# Redesigning a nanobody against a Veillonella transposase family protein

The target is a transposase family protein from an unclassified Veillonella, possibly a single domain of it.

Target sequence: MSTLNYIGKLLGIKAEYIKNMRETDSEHLLYVEVPARPHTCPHCHAKTTRIKGYTNRTIRHTTANEKPIRLLYRQRRYVCSCGRTFNEKTEFSSRYLRTT

Starting nanobody: QVQLQESGGGLVQAGGSLRLSCAVSGSISRAYAMDWYRQAPGKQRELVASLFSFGLTAYADSVKGRFTITRDNAKNTVYLQMNSLKPEDTAVYYCHARLARDGDPFDSDHYWGQGTQVTVSS

Backbone model:
Amino acid sequence: MSTLNYIGKLLGIKAEYIKNMRETDSEHLLYVEVPARPHTCPHCHAKTTRIKGYTNRTIRHTTANEKPIRLLYRQRRYVCSCGRTFNEKTEFSSRYLRTT
Amino acid sequence: QVQLQESGGGLVQAGGSLRLSCAVSGSISRAYAMDWYRQAPGKQRELVASLFSFGLTAYADSVKGRFTITRDNAKNTVYLQMNSLKPEDTAVYYCHARLARDGDPFDSDHYWGQGTQVTVSS
Repeated sequence: MSTLNYIGKLLGIKAEYIKNMRETDSEHLLYVEVPARPHTCPHCHAKTTRIKGYTNRTIRHTTANEKPIRLLYRQRRYVCSCGRTFNEKTEFSSRYLRTT
Repeated sequence: QVQLQESGGGLVQAGGSLRLSCAVSGSISRAYAMDWYRQAPGKQRELVASLFSFGLTAYADSVKGRFTITRDNAKNTVYLQMNSLKPEDTAVYYCHARLARDGDPFDSDHYWGQGTQVTVSS
């Protein structure tokens, strides 16, 4: 009961961000992507919607009695009209994110 | 292909309870997530609850502790138990299924029900 609700709450990942799922012999793989949205450039403060690319990150979660869950997060990179690039802002705890 | 049919909506007084049902044609096991959305008049559709195929659930903050999503695989049905209902819960409620797709791992197939009206009077 409480453990099932715990994953979403602990990580702060909205359920709609889960774009797909796969299951392997050892784990559940959840593919995570945040919707594209306007971002304010941290350098010049202009707004941009232009996507430069993606960075893949991994979040792992293990429970005592279930297969581990691995979240494969595809993070967007934005490019501003000023030429600078930056990662999309996330609400996830950064201590669980890793570059793959 | 999946078809979804909601039922169980109606009129209820504030503080009351309702249980919505979503009958799924075909196998519910093909969906990696079953969701309930709602849309109030003049507002955008919002995700209310999700149930993932291995049992993980998620809820909108506005309904946590009051709503519970469950499924019965034998009946091929998903439920939304709604307790302690408030007038703000008044909306059309939609069942939604997300099915895994081969190819792009960040893409999936989406299916929607027709909706069922829930009205909570004060």

Every structure and outcome here is a computer prediction, with no binding measured.

## F54L + R98W + D102R

This variant strongly underperforms the starting design in silico. Originally, binder Phe54 in CDR2 rests against target Met21 and His28, while binder Arg98 in CDR3 hydrogen-bonds to the target backbone at Ala15 and Ile18. Binder Asp102 has no stable partner. Tryptophan cannot reproduce arginine's array of hydrogen-bond donors, a plausible cost, but the variant cannot be placed reliably on the target.

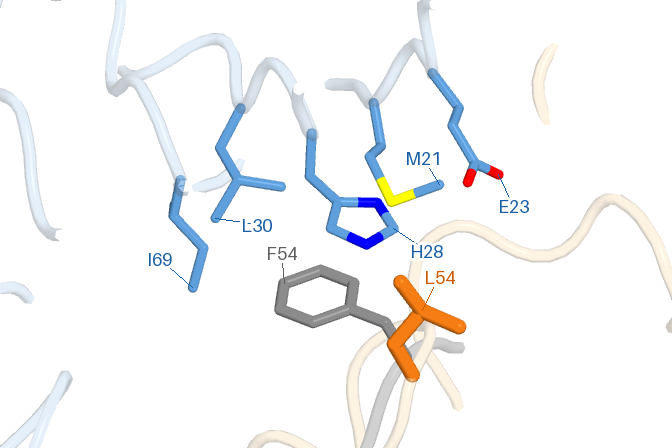
F54L is overlaid on the earlier pose, with the old side chain gray, the new one orange, and target residues including Met21 and His28 blue. Dashes in these pictures mark polar contacts in a single prediction; the text follows the consensus of the predictions, so the two can differ.

## Y32K + F106V

Predicted binding is sharply reduced, and no convincing complex emerges. In the starting design, binder Tyr32 in CDR1 hydrogen-bonds to the target backbone at Ile18 and Lys19, and binder Phe106 in CDR3 lies against target Tyr31, Val32 and Arg74. Both aromatic rings go at once, so either loss could be responsible.

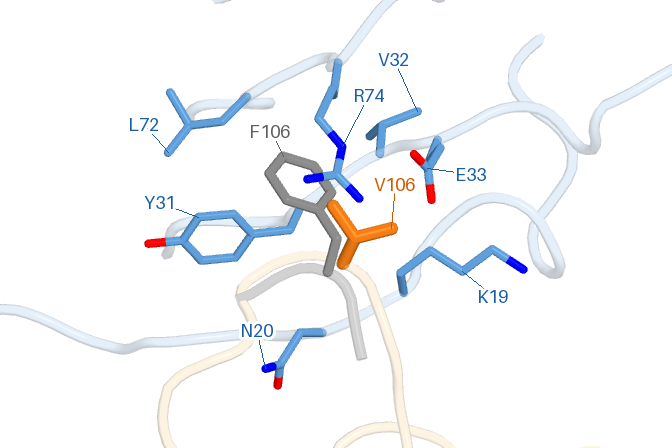
F106V is overlaid on the earlier pose near target Tyr31, Val32 and Arg74.

## Y59H + F106L

By the model, this pair is far less likely to bind, and its position on the target is uncertain. Binder Tyr59 in CDR2 only grazes target Asn5, so suspicion falls on binder position 106, where leucine keeps the hydrophobicity but lacks the flat ring.

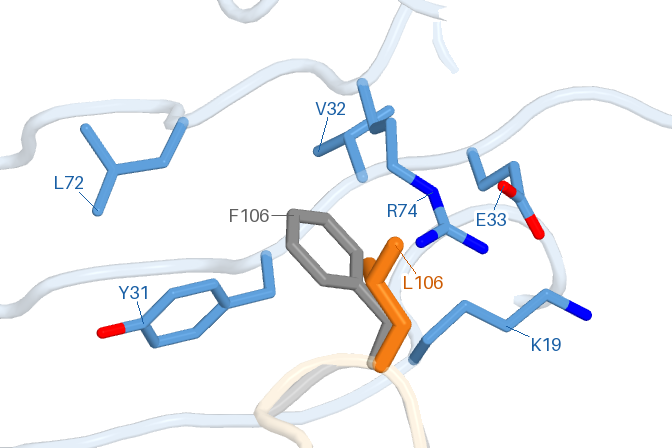
F106L is shown with target Tyr31, Val32 and Arg74.

## A31I + Y32I

Predicted binding is essentially unchanged, so the starting design remains the incumbent, the best so far. Binder position 31 finds no lasting partner as either residue. Binder Ile32 gives up tyrosine's hydrogen bonds but still touches target Asn20 and Met21, while binder Phe106 gains contact with target Leu72. Those hydrogen bonds appear dispensable.

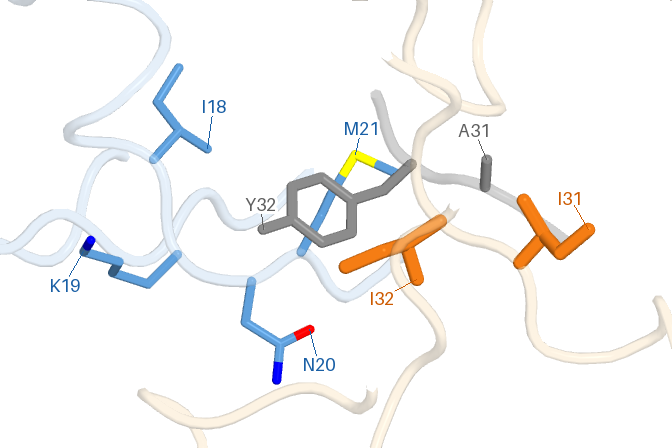
Y32I and A31I appear beside target Ile18, Lys19, Asn20 and Met21.

## F54Q + Y59D

These CDR2 swaps are predicted to improve binding, making a new incumbent. Binder Gln54 keeps the contacts with target Met21 and His28 and adds Glu23. Binder Asp59 turns a glancing contact with target Asn5 into backbone and side-chain hydrogen bonds. Nearby, binder Leu56 gains target Met21 and His28, and the backbone of binder Thr57 bonds to target Ser2. Polar groups seem to suit this region, though neither swap is tested alone.

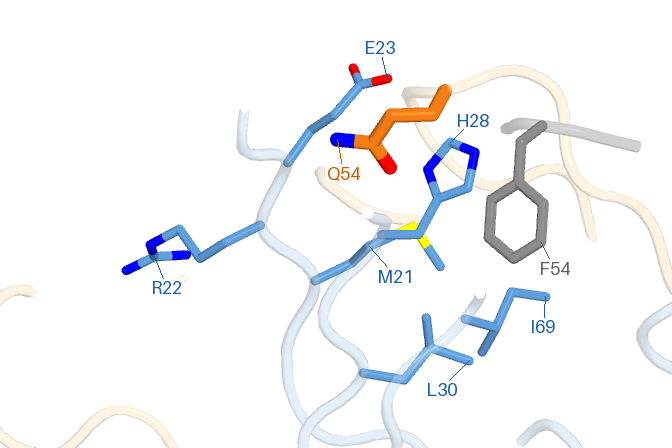
F54Q is shown among target Met21, Glu23 and His28.

## L56R + A58Q

The pair is predicted to destabilize the complex severely, leaving no dependable arrangement. In the incumbent's CDR2, Leu56 sits against target Leu4, Met21 and His28, and Ala58 brushes target residues including Leu4 and Ala15. Longer, more polar side chains may be awkward beside this partly hydrophobic surface.

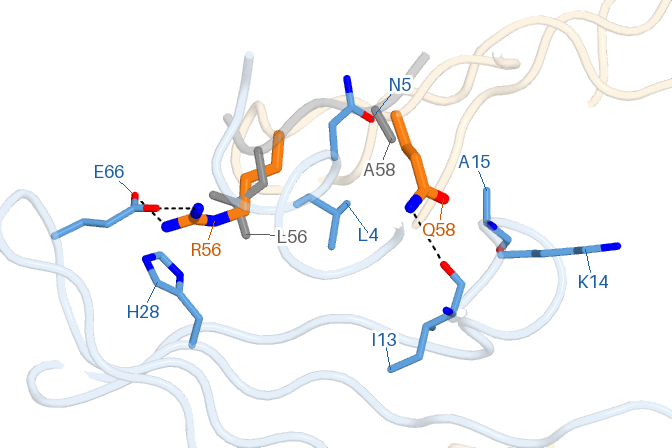
L56R and A58Q appear with target Leu4, Ala15, His28 and Glu66.

## R98H + F106Q

This variant underperforms badly in silico, with no trustworthy placement. Histidine probably lacks the reach of binder Arg98 toward the target backbone at Ala15 and Ile18. Glutamine removes the ring that binder Phe106 presents to target Lys19, Tyr31, Val32 and Arg74.

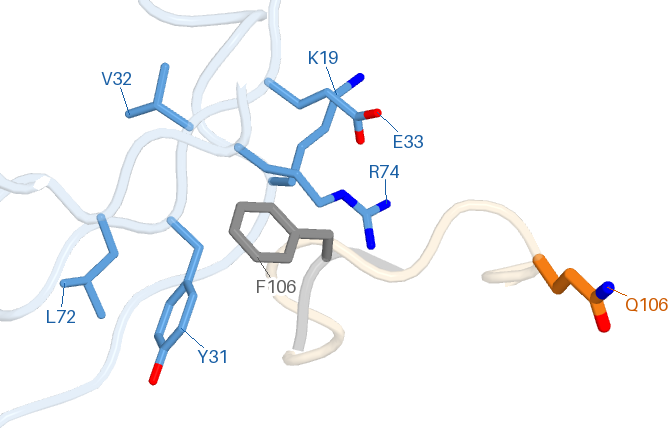
F106Q is superimposed on the earlier pose beside target Lys19, Tyr31 and Arg74.

## L56D + D104T + F106L

Together these swaps are predicted to impair binding greatly, and the docking is unresolved. Binder Asp56 puts a charge where leucine met target Leu4 and Met21. In CDR3, threonine cannot keep binder Asp104's salt bridge to target Arg74, and binder position 106 again loses its ring. Any of these could contribute.

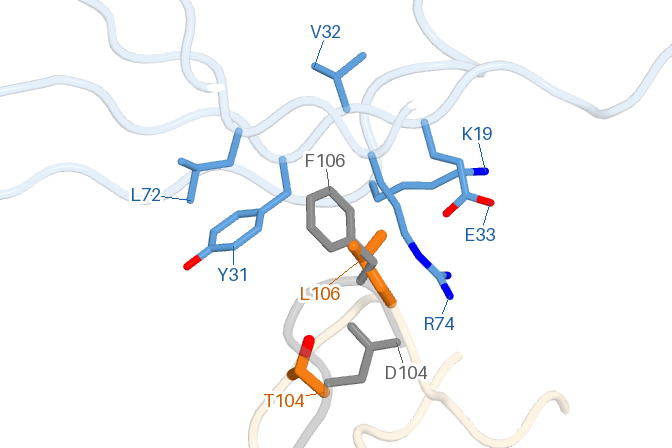
F106L and D104T are drawn near target Tyr31 and Arg74.

## D59T + F106V

Predicted binding is heavily reduced, with no reliable geometry to inspect. Threonine may not reproduce binder Asp59's side-chain bond to target Asn5, and valine offers target Tyr31 and Arg74 less surface than binder Phe106 does. The recurring losses point toward position 106, although other swaps always accompany it.

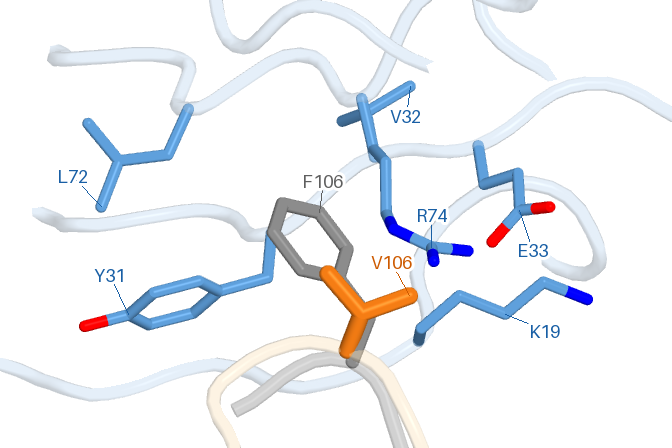
F106V is shown beside target Tyr31, Val32 and Arg74.

## Y32I + F106Y

This variant outperforms the incumbent in silico and replaces it. Binder Tyr106 preserves the ring's contacts and adds a hydrogen bond to the backbone of target Leu72, presumably through its hydroxyl. Binder Ile32 retains only the contact with target Asn20.

Elsewhere, binder Gln54 gains a bond to the backbone of target Met21, binder Ala58 settles against target Leu4, and binder Arg98 trades the backbone of target Ala15 for that of Lys19. Since Y32I earlier belonged to a neutral pair, F106Y is the likelier contributor, but it is not isolated.

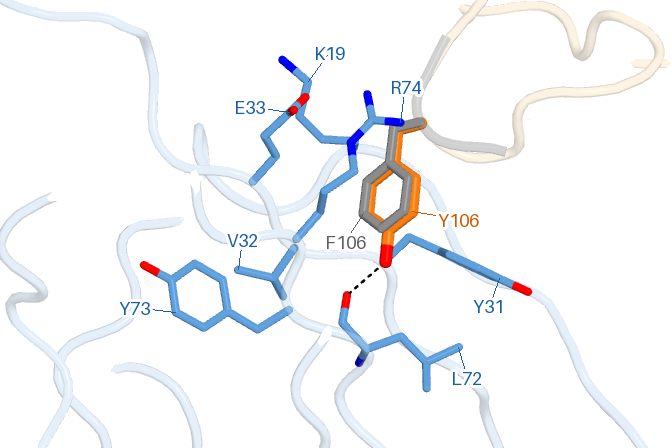
F106Y appears with target Tyr31, Val32, Leu72 and Arg74.

## L56R + A58Q on the new incumbent

The pair again leaves the nanobody less likely to bind, by the model. Binder Arg56 keeps target Leu4 and Met21, loses His28 and forms a salt bridge with target Glu66. Binder Gln58 touches target Leu4 and Ala15, as alanine does. However, binder Gln54 and Arg98 lose their bonds to the target backbone at Met21 and Lys19, which may outweigh the new charge pair.

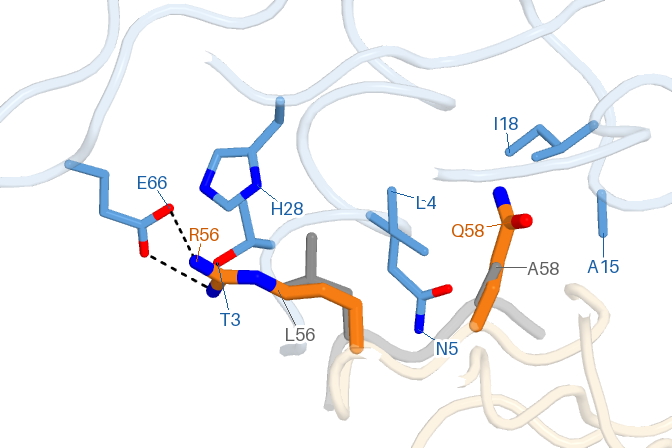
L56R and A58Q are drawn among target Leu4, Ala15 and Glu66.

## Q54D + R98Q

These swaps are predicted to impair binding, and the nanobody docks differently. Binder residue 54 leaves target Met21, Glu23 and His28 for a hydrogen bond with target Tyr31 and a salt bridge with target Arg74, close to the like-charged target Glu33. Binder Gln98 bonds to target Asn20 and Arg22 instead of the backbone at Ile18 and Lys19. New polar contacts need not make up for those abandoned.

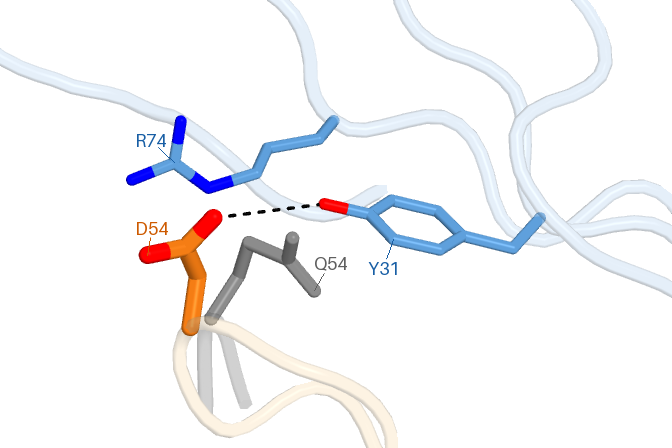
Q54D is shown near target Tyr31 and Arg74, with the old binder overlaid on the new pose.

## D104Y + Y106L

In silico, this variant underperforms by a wide margin. Binder Tyr104 loses aspartate's salt bridge to target Arg74 and finds no stable replacement. Binder Leu106 still touches target Lys19, Tyr31 and Arg74, but loses Val32 and the bond to the Leu72 backbone. Binder Gln54 and Arg98 also release the target backbone at Met21 and Lys19, suggesting that the disturbance spreads.

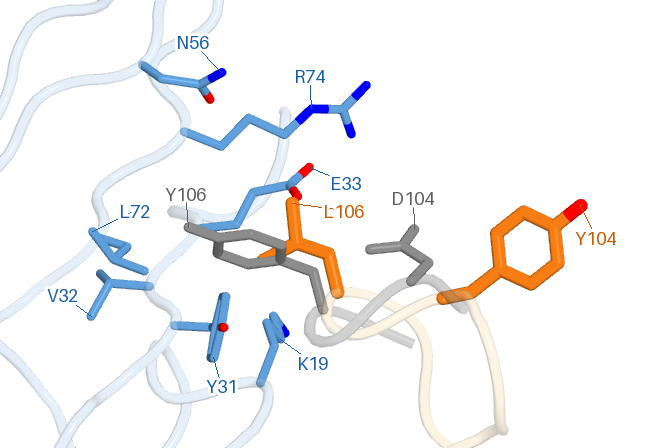
Y106L and D104Y appear beside target Tyr31, Val32, Leu72 and Arg74.

## Q54M + T57F

Predicted binding is reduced. Binder Met54 lies along target Met21, Arg22 and Glu23, but has no amide to keep glutamine's hydrogen bond. Binder Phe57 retains the main-chain bond to target Ser2 and adds packing there. Meanwhile, binder Leu56 loses target His28 and binder Ala58 loses target Leu4, so the added hydrophobic bulk may fit CDR2 poorly.

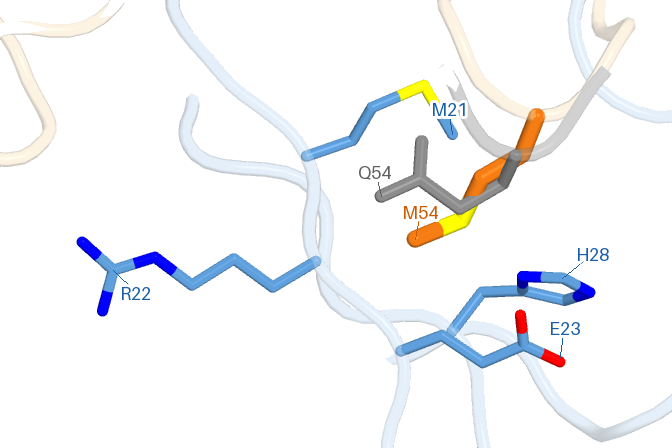
Q54M is drawn with target Met21, Arg22, Glu23 and His28.

## P105L + Y106N

These CDR3 swaps are predicted to destabilize the complex greatly. Binder Leu105 still meets target Tyr31 but loses proline's main-chain bond to target Asn20. Of tyrosine's partners, binder Asn106 keeps only target Arg74, and binder Asp104 loses its salt bridge. Gains elsewhere, including a salt bridge from binder Asp61 to target Lys9, apparently cannot compensate.

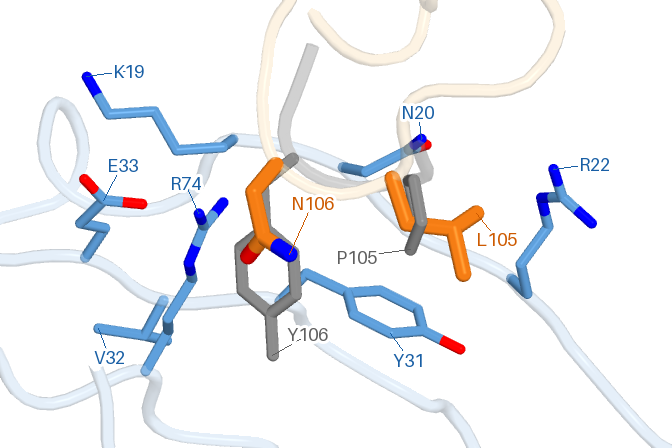
Y106N and P105L are shown near target Asn20, Tyr31 and Arg74.

## D104Y + Y106G

The model makes this variant much less likely to bind. Binder Tyr104 trades the salt bridge for packing against target Tyr31 and Arg74, while binder Gly106, lacking a side chain, only skims the target. A ring at binder position 104 does not seem to substitute for one at 106.

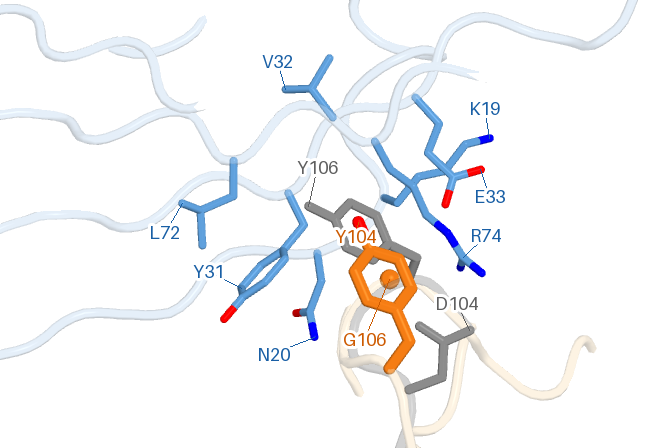
Y106G and D104Y appear with target Lys19, Tyr31 and Arg74.

## L56N + D104G + D107R

Predicted binding is improved, and all three swaps are kept. Binder Asn56 loses target His28 but stays against Leu4 and Met21 and hydrogen-bonds to target Glu23. Binder Gln54 leaves target Met21 and bonds to the Glu23 backbone instead.

In CDR3, binder Gly104 gives up the salt bridge to target Arg74, and binder Pro105 loses its bond to target Asn20. Binder Arg107, replacing an unengaged aspartate, forms a salt bridge with target Glu33 despite the nearby positive charge of target Arg74. The new contacts with glutamates plausibly outweigh the losses, though each swap's share is unknown.

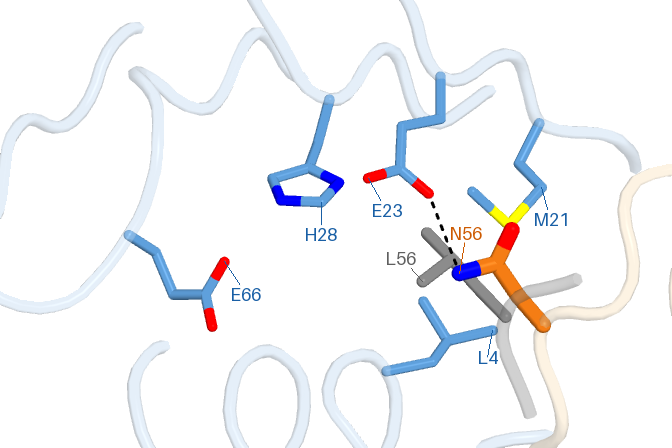
L56N is shown among target Leu4, Met21, Glu23 and His28.

## The resulting design

The best design overall carries Y32I + F54Q + L56N + Y59D + D104G + F106Y + D107R. It far outperforms the starting nanobody in silico, and its interface is confidently predicted.

Final sequence: QVQLQESGGGLVQAGGSLRLSCAVSGSISRAIAMDWYRQAPGKQRELVASLFSQGNTADADSVKGRFTITRDNAKNTVYLQMNSLKPEDTAVYYCHARLARDGGPYRSDHYWGQGTQVTVSS

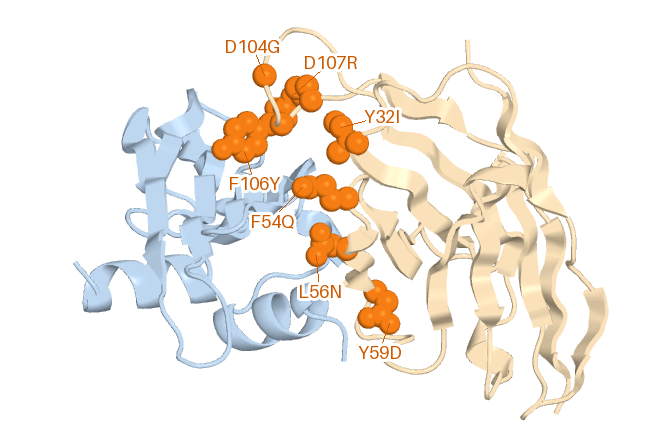
The final complex shows the target in pale blue and the binder in pale orange, with side chains that differ from the start as orange spheres.

## What this target wants from a binder

The predictions most consistently favor an aromatic ring at binder position 106, against target strand residues Lys19, Tyr31, Val32 and Arg74. Tyrosine also reaches the backbone of target Leu72. They likewise favor keeping binder Arg98 to bond with the target backbone at Ile18 and Lys19. Both preferences are inferred from combined swaps.

In CDR2, the favored pattern is neutral amides at binder positions 54 and 56 for target Glu23, and aspartate at 59 for target Asn5. Binder Phe52, Ala58 and framework Leu47 supply nonpolar packing around target Leu4, Ala15 and Ile18. In CDR3, the binder's Pro105 rests on target Tyr31, and its Arg107, accompanied by Gly104, pairs with target Glu33. Binder position 32 tolerates isoleucine.

The predictions argue against nonaromatic residues at binder position 106, replacing Arg98, charge at 56, and extra bulk at 57 or 58. They also favor judging a new salt bridge by what happens to the contacts around it.